The target is a GxxExxY protein from Alphaproteobacteria, possibly just one domain of it.

Target sequence: MDQQTIENTMLAAIATLQQEEATILQFDVGERTICACLAAILKRTFDHHAVHVEYNRHGIYPKEIELPDGAGELTEKRIFPDIIVHKPGHDDANLLVVEVKKTTNPVDDDLDIAKLQQIKQQIGYDFAVFLRLPTGPHPDPAGLRIVWV

Starting minibinder sequence: MQFRLEEDTPDAVVYRFETNTSTGTVRLDADGRITVEMDGEPNPAIIAAARSIMRWYVRVNPRLRRLVR

The predicted pose of the binder on its target:
Amino acid sequence: MDQQTIENTMLAAIATLQQEEATILQFDVGERTICACLAAILKRTFDHHAVHVEYNRHGIYPKEIELPDGAGELTEKRIFPDIIVHKPGHDDANLLVVEVKKTTNPVDDDLDIAKLQQIKQQIGYDFAVFLRLPTGPHPDPAGLRIVWV
Amino acid sequence: MQFRLEEDTPDAVVYRFETNTSTGTVRLDADGRITVEMDGEPNPAIIAAARSIMRWYVRVNPRLRRLVR
């Protein structure tokens, strides 16, 4: 699968989420619920893969990455990617990792984008994308951000 | 993809959008027509997605809804 195809797939999934799940987006429900809905939509396209939310709940963490701490020293950190598209137990089938933030969440995009860069590089996902999704009673198109890493 | 407000008049609202590979505009006019124009090679999937995304905002955003007569 090439970059243009995965981009088109994600755009279609976001459009579908907005059509099918407009109410949960307008109610500004938690990111976990939004991710579950988006993952279900993605599963329709990626029918030969598993699509999981918050994978690696084992803690120590079959998937750990090294991230710099506040002093620049690398430490291993537990990761729970919001959504992954993969084949469990196969490191050569890590297709897509997605991080999601609502526009009502004040956390800076750059933290999630930097995390995705490390996840993609260290675990070996083919594609990584950060999604800032407009939520709340009157979402604005200018709040939507889709950043491929 | 990111949208940036480019024009907001009584006749139309225009957002400029940017993807990793493409830029273009999405125009909503007072008739409710949504027109997508890409600056380079047209991509039907991007055009369709941008239109669908904008249609949702027209439905849920009162400012955009008031433009459409």

Every structure and every effect on binding described here came from computation, and none was measured in an experiment.

The first trial was F3M, in the binder's first strand, where Phe3 lay against the target's Pro141 and Leu144. When this mutation was introduced, predicted binding was essentially unchanged, so the starting design remained the incumbent, meaning the best design so far. Met3 kept Pro141 but let go of Leu144, while the binder's Asn20 and Ser52 picked up contacts with the target's Glu7 and Gln19, respectively. A flexible hydrophobic chain was apparently an adequate substitute for the ring.

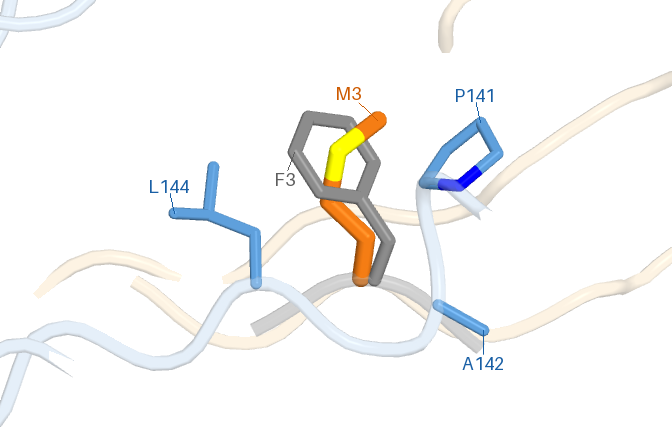
F3M beside the target's Pro141, Ala142 and Leu144, with the old side chain in gray, the new one in orange and target residues in blue. Here and below, any dashes link polar atoms that lie close in one sampled model; only those that persist from model to model count as bonds in the text.

Trial 2 was M54Q, in the binder's first helix, where Met54 only grazed the target's Pro141. The predicted effect on target engagement was a large drop relative to the incumbent. The variant could not be placed on the target reliably, so there were no new contacts to interpret. My guess is that Met54 helped hold the binder's own hydrophobic core together, a job that suits a polar amide poorly.

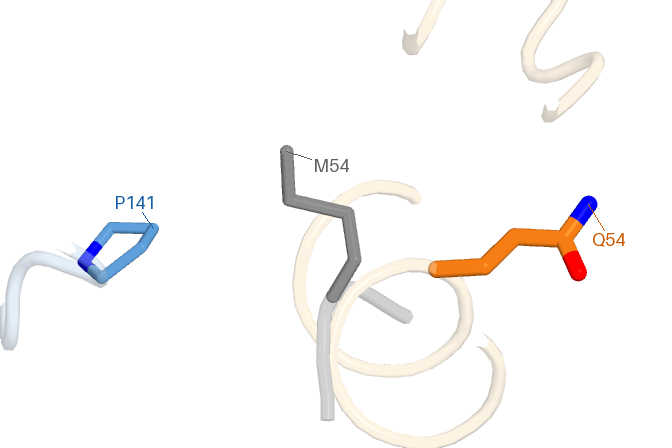
M54Q laid onto the earlier design's pose, with the target's Pro141.

Trial 3 made S52Q in the same helix, at a serine that just brushed the target's Ala15 and Gln19. Honestly, this mutant looked like a wash in the prediction and was not kept. The longer Gln52 settled against Ala15, and the binder's Asn20 again reached the target's Glu7. Position 52 probably sat at the rim of the interface, where a little extra contact counted for little.

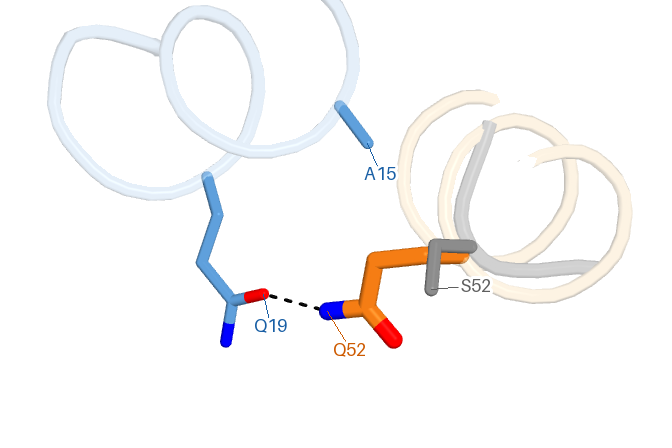
S52Q with the target's Ala15 and Gln19.

Trial 4, Y15A, removed a ring from the binder's second strand that had rested on the target's Pro141. With alanine there, predicted binding was weakened, and no trustworthy bound arrangement emerged. Aromatic faces stack well against proline rings, and a methyl group presumably could not cover the same surface.

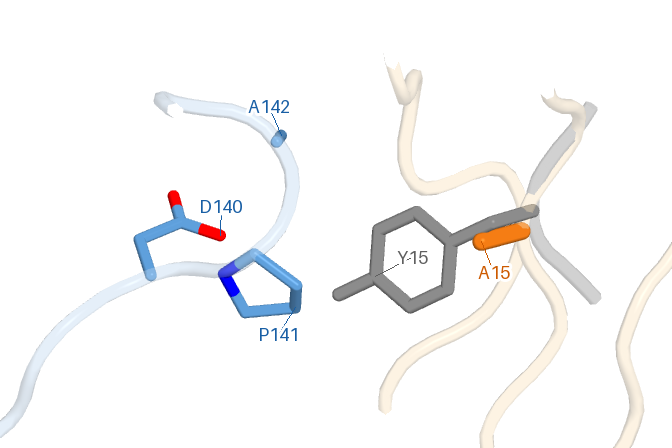
Y15A near the target's Asp140, Pro141 and Ala142.

Trial 5 was Y57N. Tyr57, in the binder's first helix, nestled among the target's loop residues Pro134, Pro139, Asp140 and Pro141. Computed engagement came out comparable to the incumbent, which stayed in place. Of those partners Asn57 kept only Pro141. The binder's Tyr15 gained a hydrogen bond to the target's Asp140, while its Ile53 lost the target's Ala15 and Gln18, and its Asn20 lost the target's Trp148. That so much contact could go at no clear cost suggested that tyrosine had been a mixed blessing here.

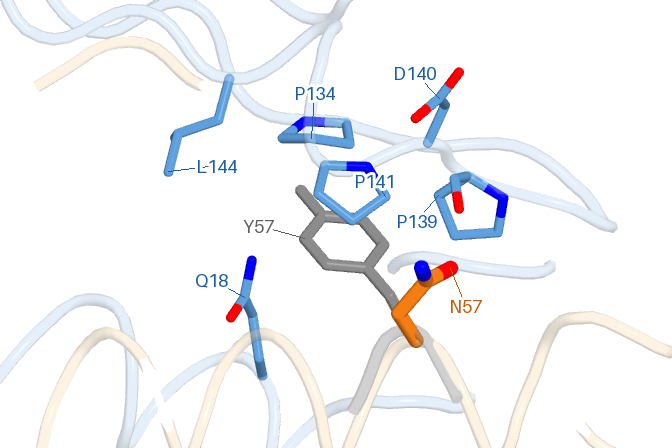
Y57N among the target's Pro134, Pro139, Asp140 and Pro141.

Trial 6, Y57F, took just the hydroxyl off that same tyrosine in the proline-rich loop. This mutant looked like a large improvement in predicted binding and became the incumbent. Phe57 touched the same target residues as Tyr57. Around it, the binder's Tyr15 and Asn61 both formed hydrogen bonds to the target's Asp140, and its Asn20 met the target's Glu7, although the backbone of its Val60 gave up a hydrogen bond to the target's His138. The likely explanation is that the ring suited the prolines, while the hydroxyl had been crowded or buried without a good partner. That would also explain why asparagine, shedding both the benefit and the burden, had broken even.

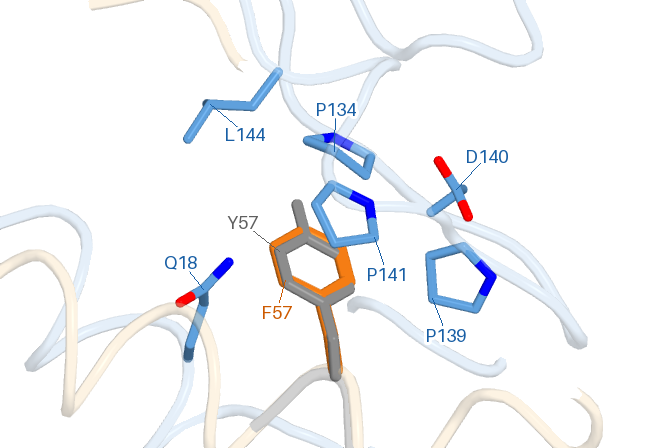
Y57F with the target's Pro134, Pro139, Asp140 and Pro141.

Trial 7 was I53V, shortening a side chain in the binder's first helix that touched the target's Ala15, Gln18 and Leu144. Once it was introduced, modelled binding weakened, and the mutation was dropped. Val53 contacted Leu11 and Ala15 instead. Nearby, the binder's Thr19 and Thr21 replaced Asn20 as hydrogen-bond partners of the target's Glu7, and its Ile46 met the target's Asn8. Valine seemed too short to span the gap from the target's helix to Leu144, and the shuffled contacts did not make up for it.

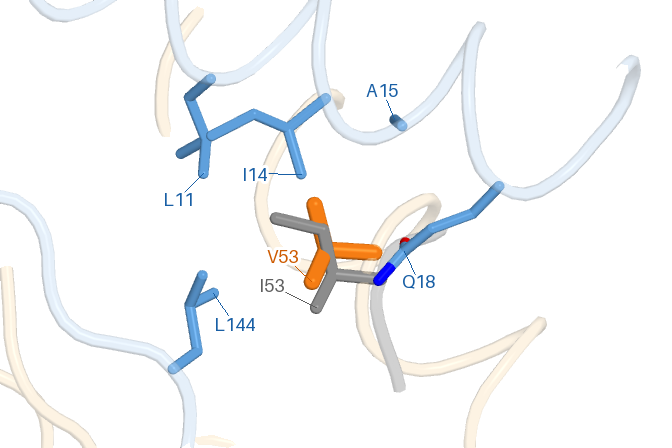
I53V with the target's Leu11, Ile14, Ala15, Gln18 and Leu144.

Trial 8 was N61D, in the loop between the binder's helices. Asn61 hydrogen-bonded to the target's Asp140 and to the backbone of its Pro139. Predicted engagement was reduced relative to the incumbent. Asp61 barely reached Pro139 and Pro141, and the binder's Met1, Tyr15 and Leu64 lost contacts with the target's Ile146, Asp140 and Pro141, respectively. An aspartate side chain normally cannot donate a hydrogen bond, and its negative charge was probably unwelcome beside Asp140.

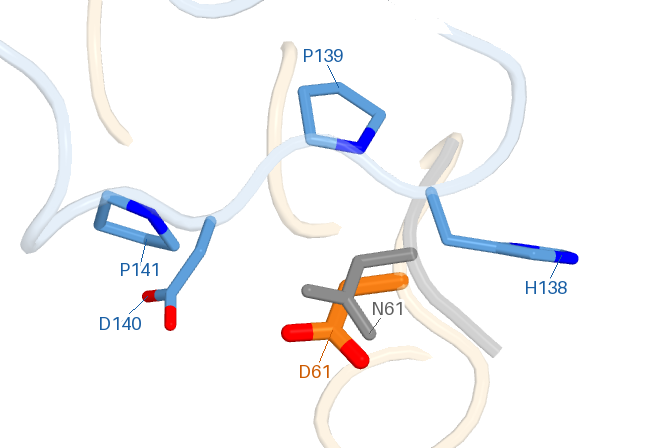
N61D beside the target's His138, Pro139, Asp140 and Pro141.

Trial 9 made L28V in the binder's third strand, at a residue with no consistent contact with the target. This one looked like an improvement in the model and took over as the incumbent, with Y57F retained. Val28 stayed clear of the target too, but Arg63 in the binder's second helix formed a salt bridge with the target's Asp140. The same Met1, Tyr15 and Leu64 contacts disappeared as in trial 8, so losing them was not necessarily harmful. Valine favors strands and may have adjusted the binder's internal packing, but any such effect was indirect and the contacts did not establish it.

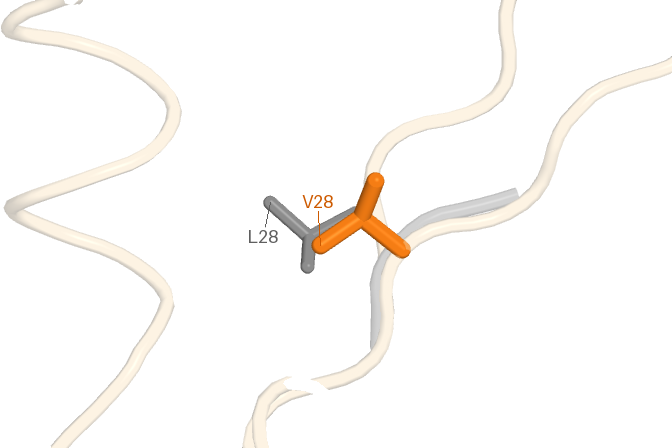
L28V, with no target residue close enough to be drawn.

Trial 10 was N61S. In the new incumbent, the binder's Asn61 hydrogen-bonded to the backbone of the target's Pro139. With serine introduced, predicted binding was essentially unchanged, and asparagine stayed. Ser61 kept that bond and added one to Asp140, while the binder's Tyr15 and Leu64 regained the target's Asp140 and Pro141. A small, neutral hydrogen-bond donor seemed to be what this position needed, and either residue would do.

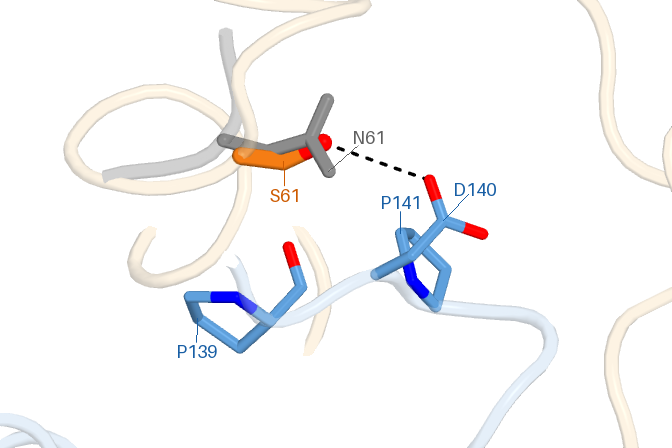
N61S with the target's Pro139, Asp140 and Pro141.

Trial 11 tried M38Q in the binder's fourth strand, where Met38 had no lasting contact with the target. Modelled engagement was on a par with the incumbent, so the mutation was not carried forward. Gln38 also stayed off the target. The same Tyr15 and Leu64 contacts returned, and the backbone hydrogen bond between the binder's Met1 and the target's Ile146 was lost. This methionine apparently had a less demanding role than Met54.

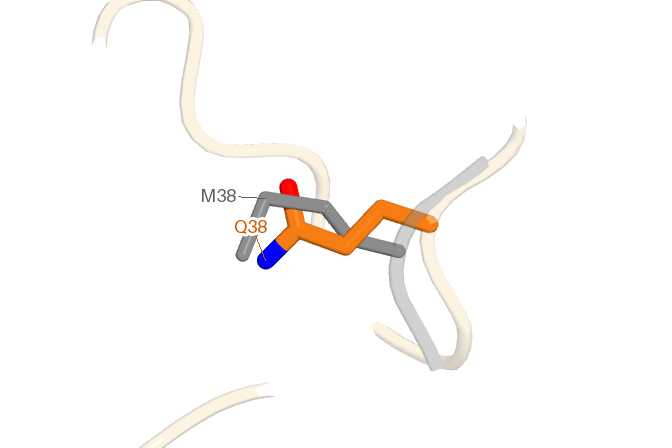
M38Q, with no target residue near enough to show.

Trial 12 was F57Q, replacing the binder ring that sat among the target's Pro134, Pro139, Asp140 and Pro141. Honestly, the mutant looked like a big step backward in the prediction. It had no dependable placement on the target, probably because a flexible amide could not replace a flat nonpolar face against the prolines. This fit the neutral Y57N result, since asparagine had only needed to match tyrosine, whereas glutamine was up against the much better phenylalanine.

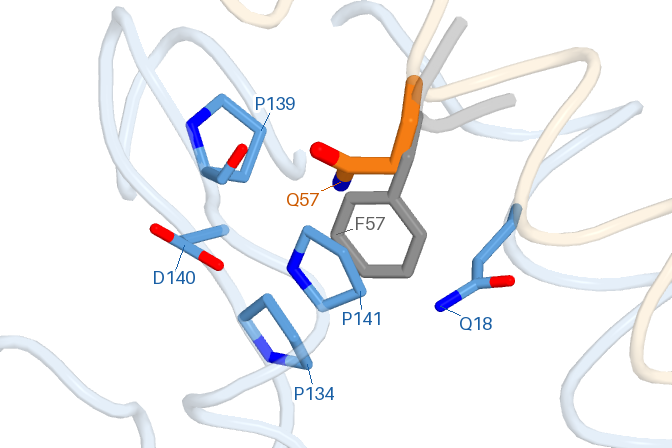
F57Q among the target's Pro134, Pro139, Asp140 and Pro141.

Trial 13, P10D, changed a binder loop residue that made no regular contact with the target. Introducing it left predicted binding about where it was, and the incumbent stood. Asp10 did not engage the target either, so the added charge was presumably too far away to matter.

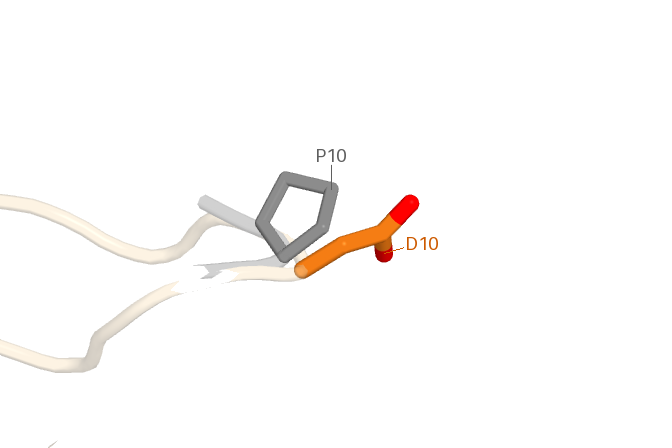
P10D, with no target residue within drawing range.

Trial 14 returned to N61D, now with Val28 in place and the binder's Asn61 bonded to the backbone of the target's Pro139. Computed engagement was again reduced relative to the incumbent. Asp61 lost that bond and sat close to the target's Asp140, and the binder's Arg63 lost its salt bridge to the same residue. With aspartate faring worse in both backgrounds and serine tolerated, charge repulsion and the missing donor were the likeliest causes.

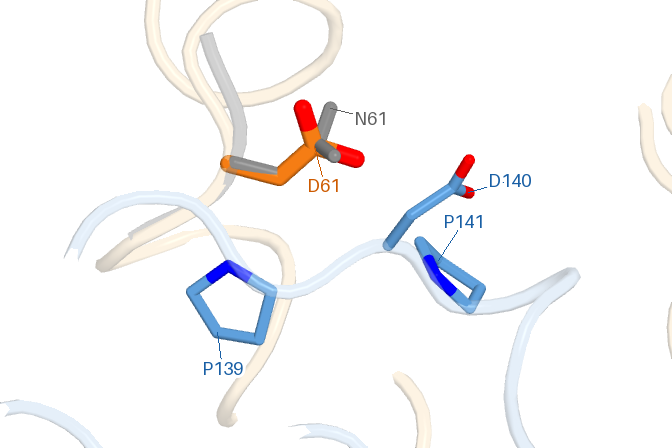
N61D with the target's Pro139, Asp140 and Pro141.

Trial 15 was Y15I, swapping the binder's tyrosine over the target's Pro141 for a branched hydrophobic residue. In the model, this looked like a major step backward. Ile15 still touched Pro141, as did the binder's Leu64, but the binder's Ile53 lost the target's Leu144. Taken with Y15A, this suggested that a merely hydrophobic contact was not enough. The ring's shape or the hydroxyl's ability to reach Asp140 may have mattered, and these mutations did not separate the two.

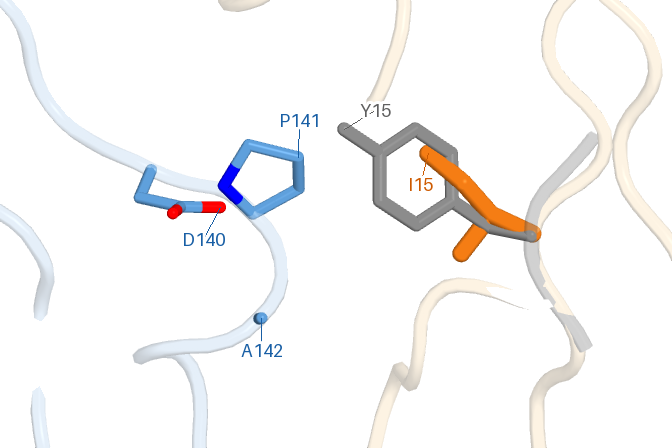
Y15I near the target's Asp140, Pro141 and Ala142.

Trial 16 made N43S, at a binder loop residue that only skimmed the target's Gln4. When it was introduced, expected binding hardly moved, and it was not adopted. Ser43 had no persistent contact with the target, so the original light touch had probably contributed little.

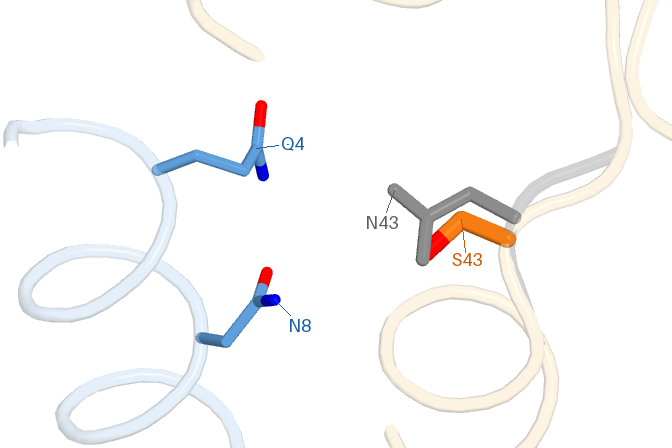
N43S with the target's Gln4 and Asn8.

Trial 17 was N20Q, in a binder loop where Asn20 leaned against the target's Glu7 and hydrogen-bonded to it. Predicted engagement was comparable to the incumbent, so Asn20 remained. Gln20 still touched Glu7, now bonding to it through the backbone, and also reached the target's Trp148. This edge of the interface seemed to have room for either amide.

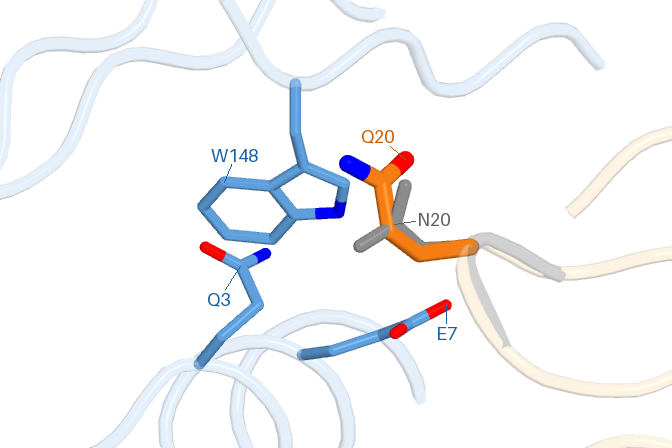
N20Q with the target's Gln3, Glu7 and Trp148.

Trial 18, N20D, put an acid in place of that same binder asparagine bonded to the target's Glu7. The mutant looked like a wash in the prediction and was set aside. Asp20 lost the hydrogen bond and brought a like charge close to Glu7, yet showed none of the penalty seen at position 61. Perhaps this site was more open to water, which would screen the repulsion.

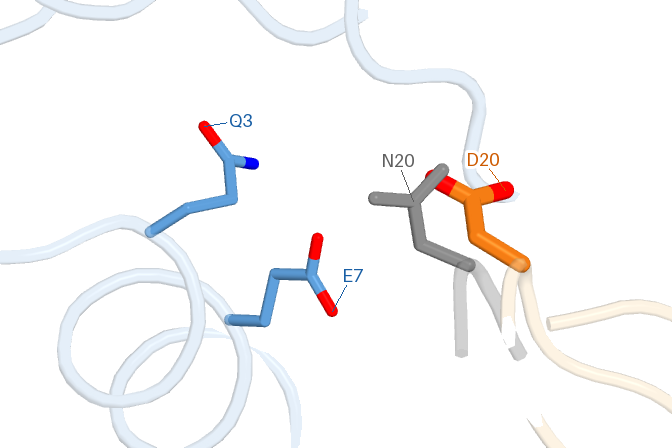
N20D with the target's Gln3 and Glu7.

Trial 19 was I53A, at the binder isoleucine that by then contacted the target's Ile14, Ala15 and Leu144. With this mutation introduced, predicted binding was greatly weakened. Ala53 made only glancing contact with Ala15 and Gln18, and the return of the binder's Tyr15 and Leu64 contacts with the target's loop did not rescue it. As with valine, the likely problem was hydrophobic space left unfilled, and here the larger truncation came with the larger loss.

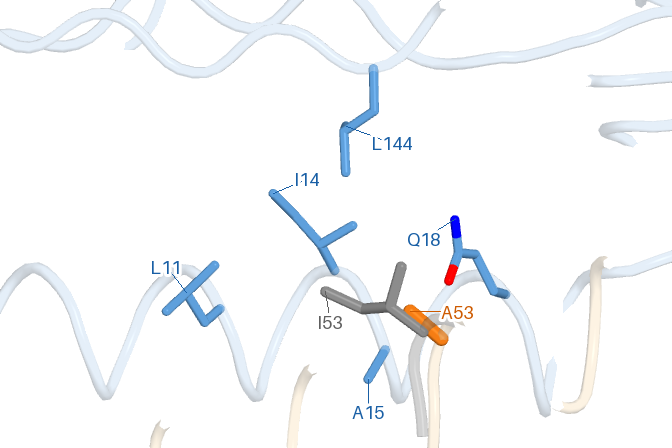
I53A with the target's Leu11, Ile14, Ala15, Gln18 and Leu144.

The best design overall was therefore Y57F+L28V, which was predicted to bind far better than the starting design and had a confidently modelled interface.

Final sequence: MQFRLEEDTPDAVVYRFETNTSTGTVRVDADGRITVEMDGEPNPAIIAAARSIMRWFVRVNPRLRRLVR

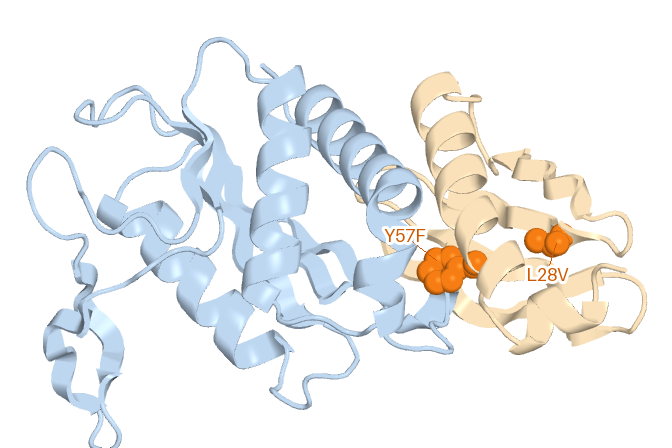
The whole final complex, with the target in pale blue, the binder in pale orange and the side chains that differ from the start as orange spheres.

For this target, the predictions favored nonpolar coverage of its proline-rich loop and the helix beside it. On the binder, that meant phenylalanine at 57 among the target's prolines, tyrosine at 15 and methionine at 54 against its Pro141, and a full-sized isoleucine at 53 spanning its Ile14, Ala15 and Leu144. The binder's Trp56 and Val60 also bridged the target's helix and Pro139, though neither was tested. Near the target's Asp140, the predictions favored a neutral donor, asparagine or serine, at binder position 61. Valine was preferred to leucine at 28, away from the interface, and came with a salt bridge from the binder's Arg63 to that aspartate.

The choices the predictions disfavored were tyrosine or an amide in place of Phe57, a smaller residue at 53, glutamine at 54, alanine or isoleucine at 15, and a negative charge at 61. Binder positions 3, 10, 20, 38, 43 and 52 tolerated the substitutions tried, but showed no clear predicted gain, even where new contacts appeared.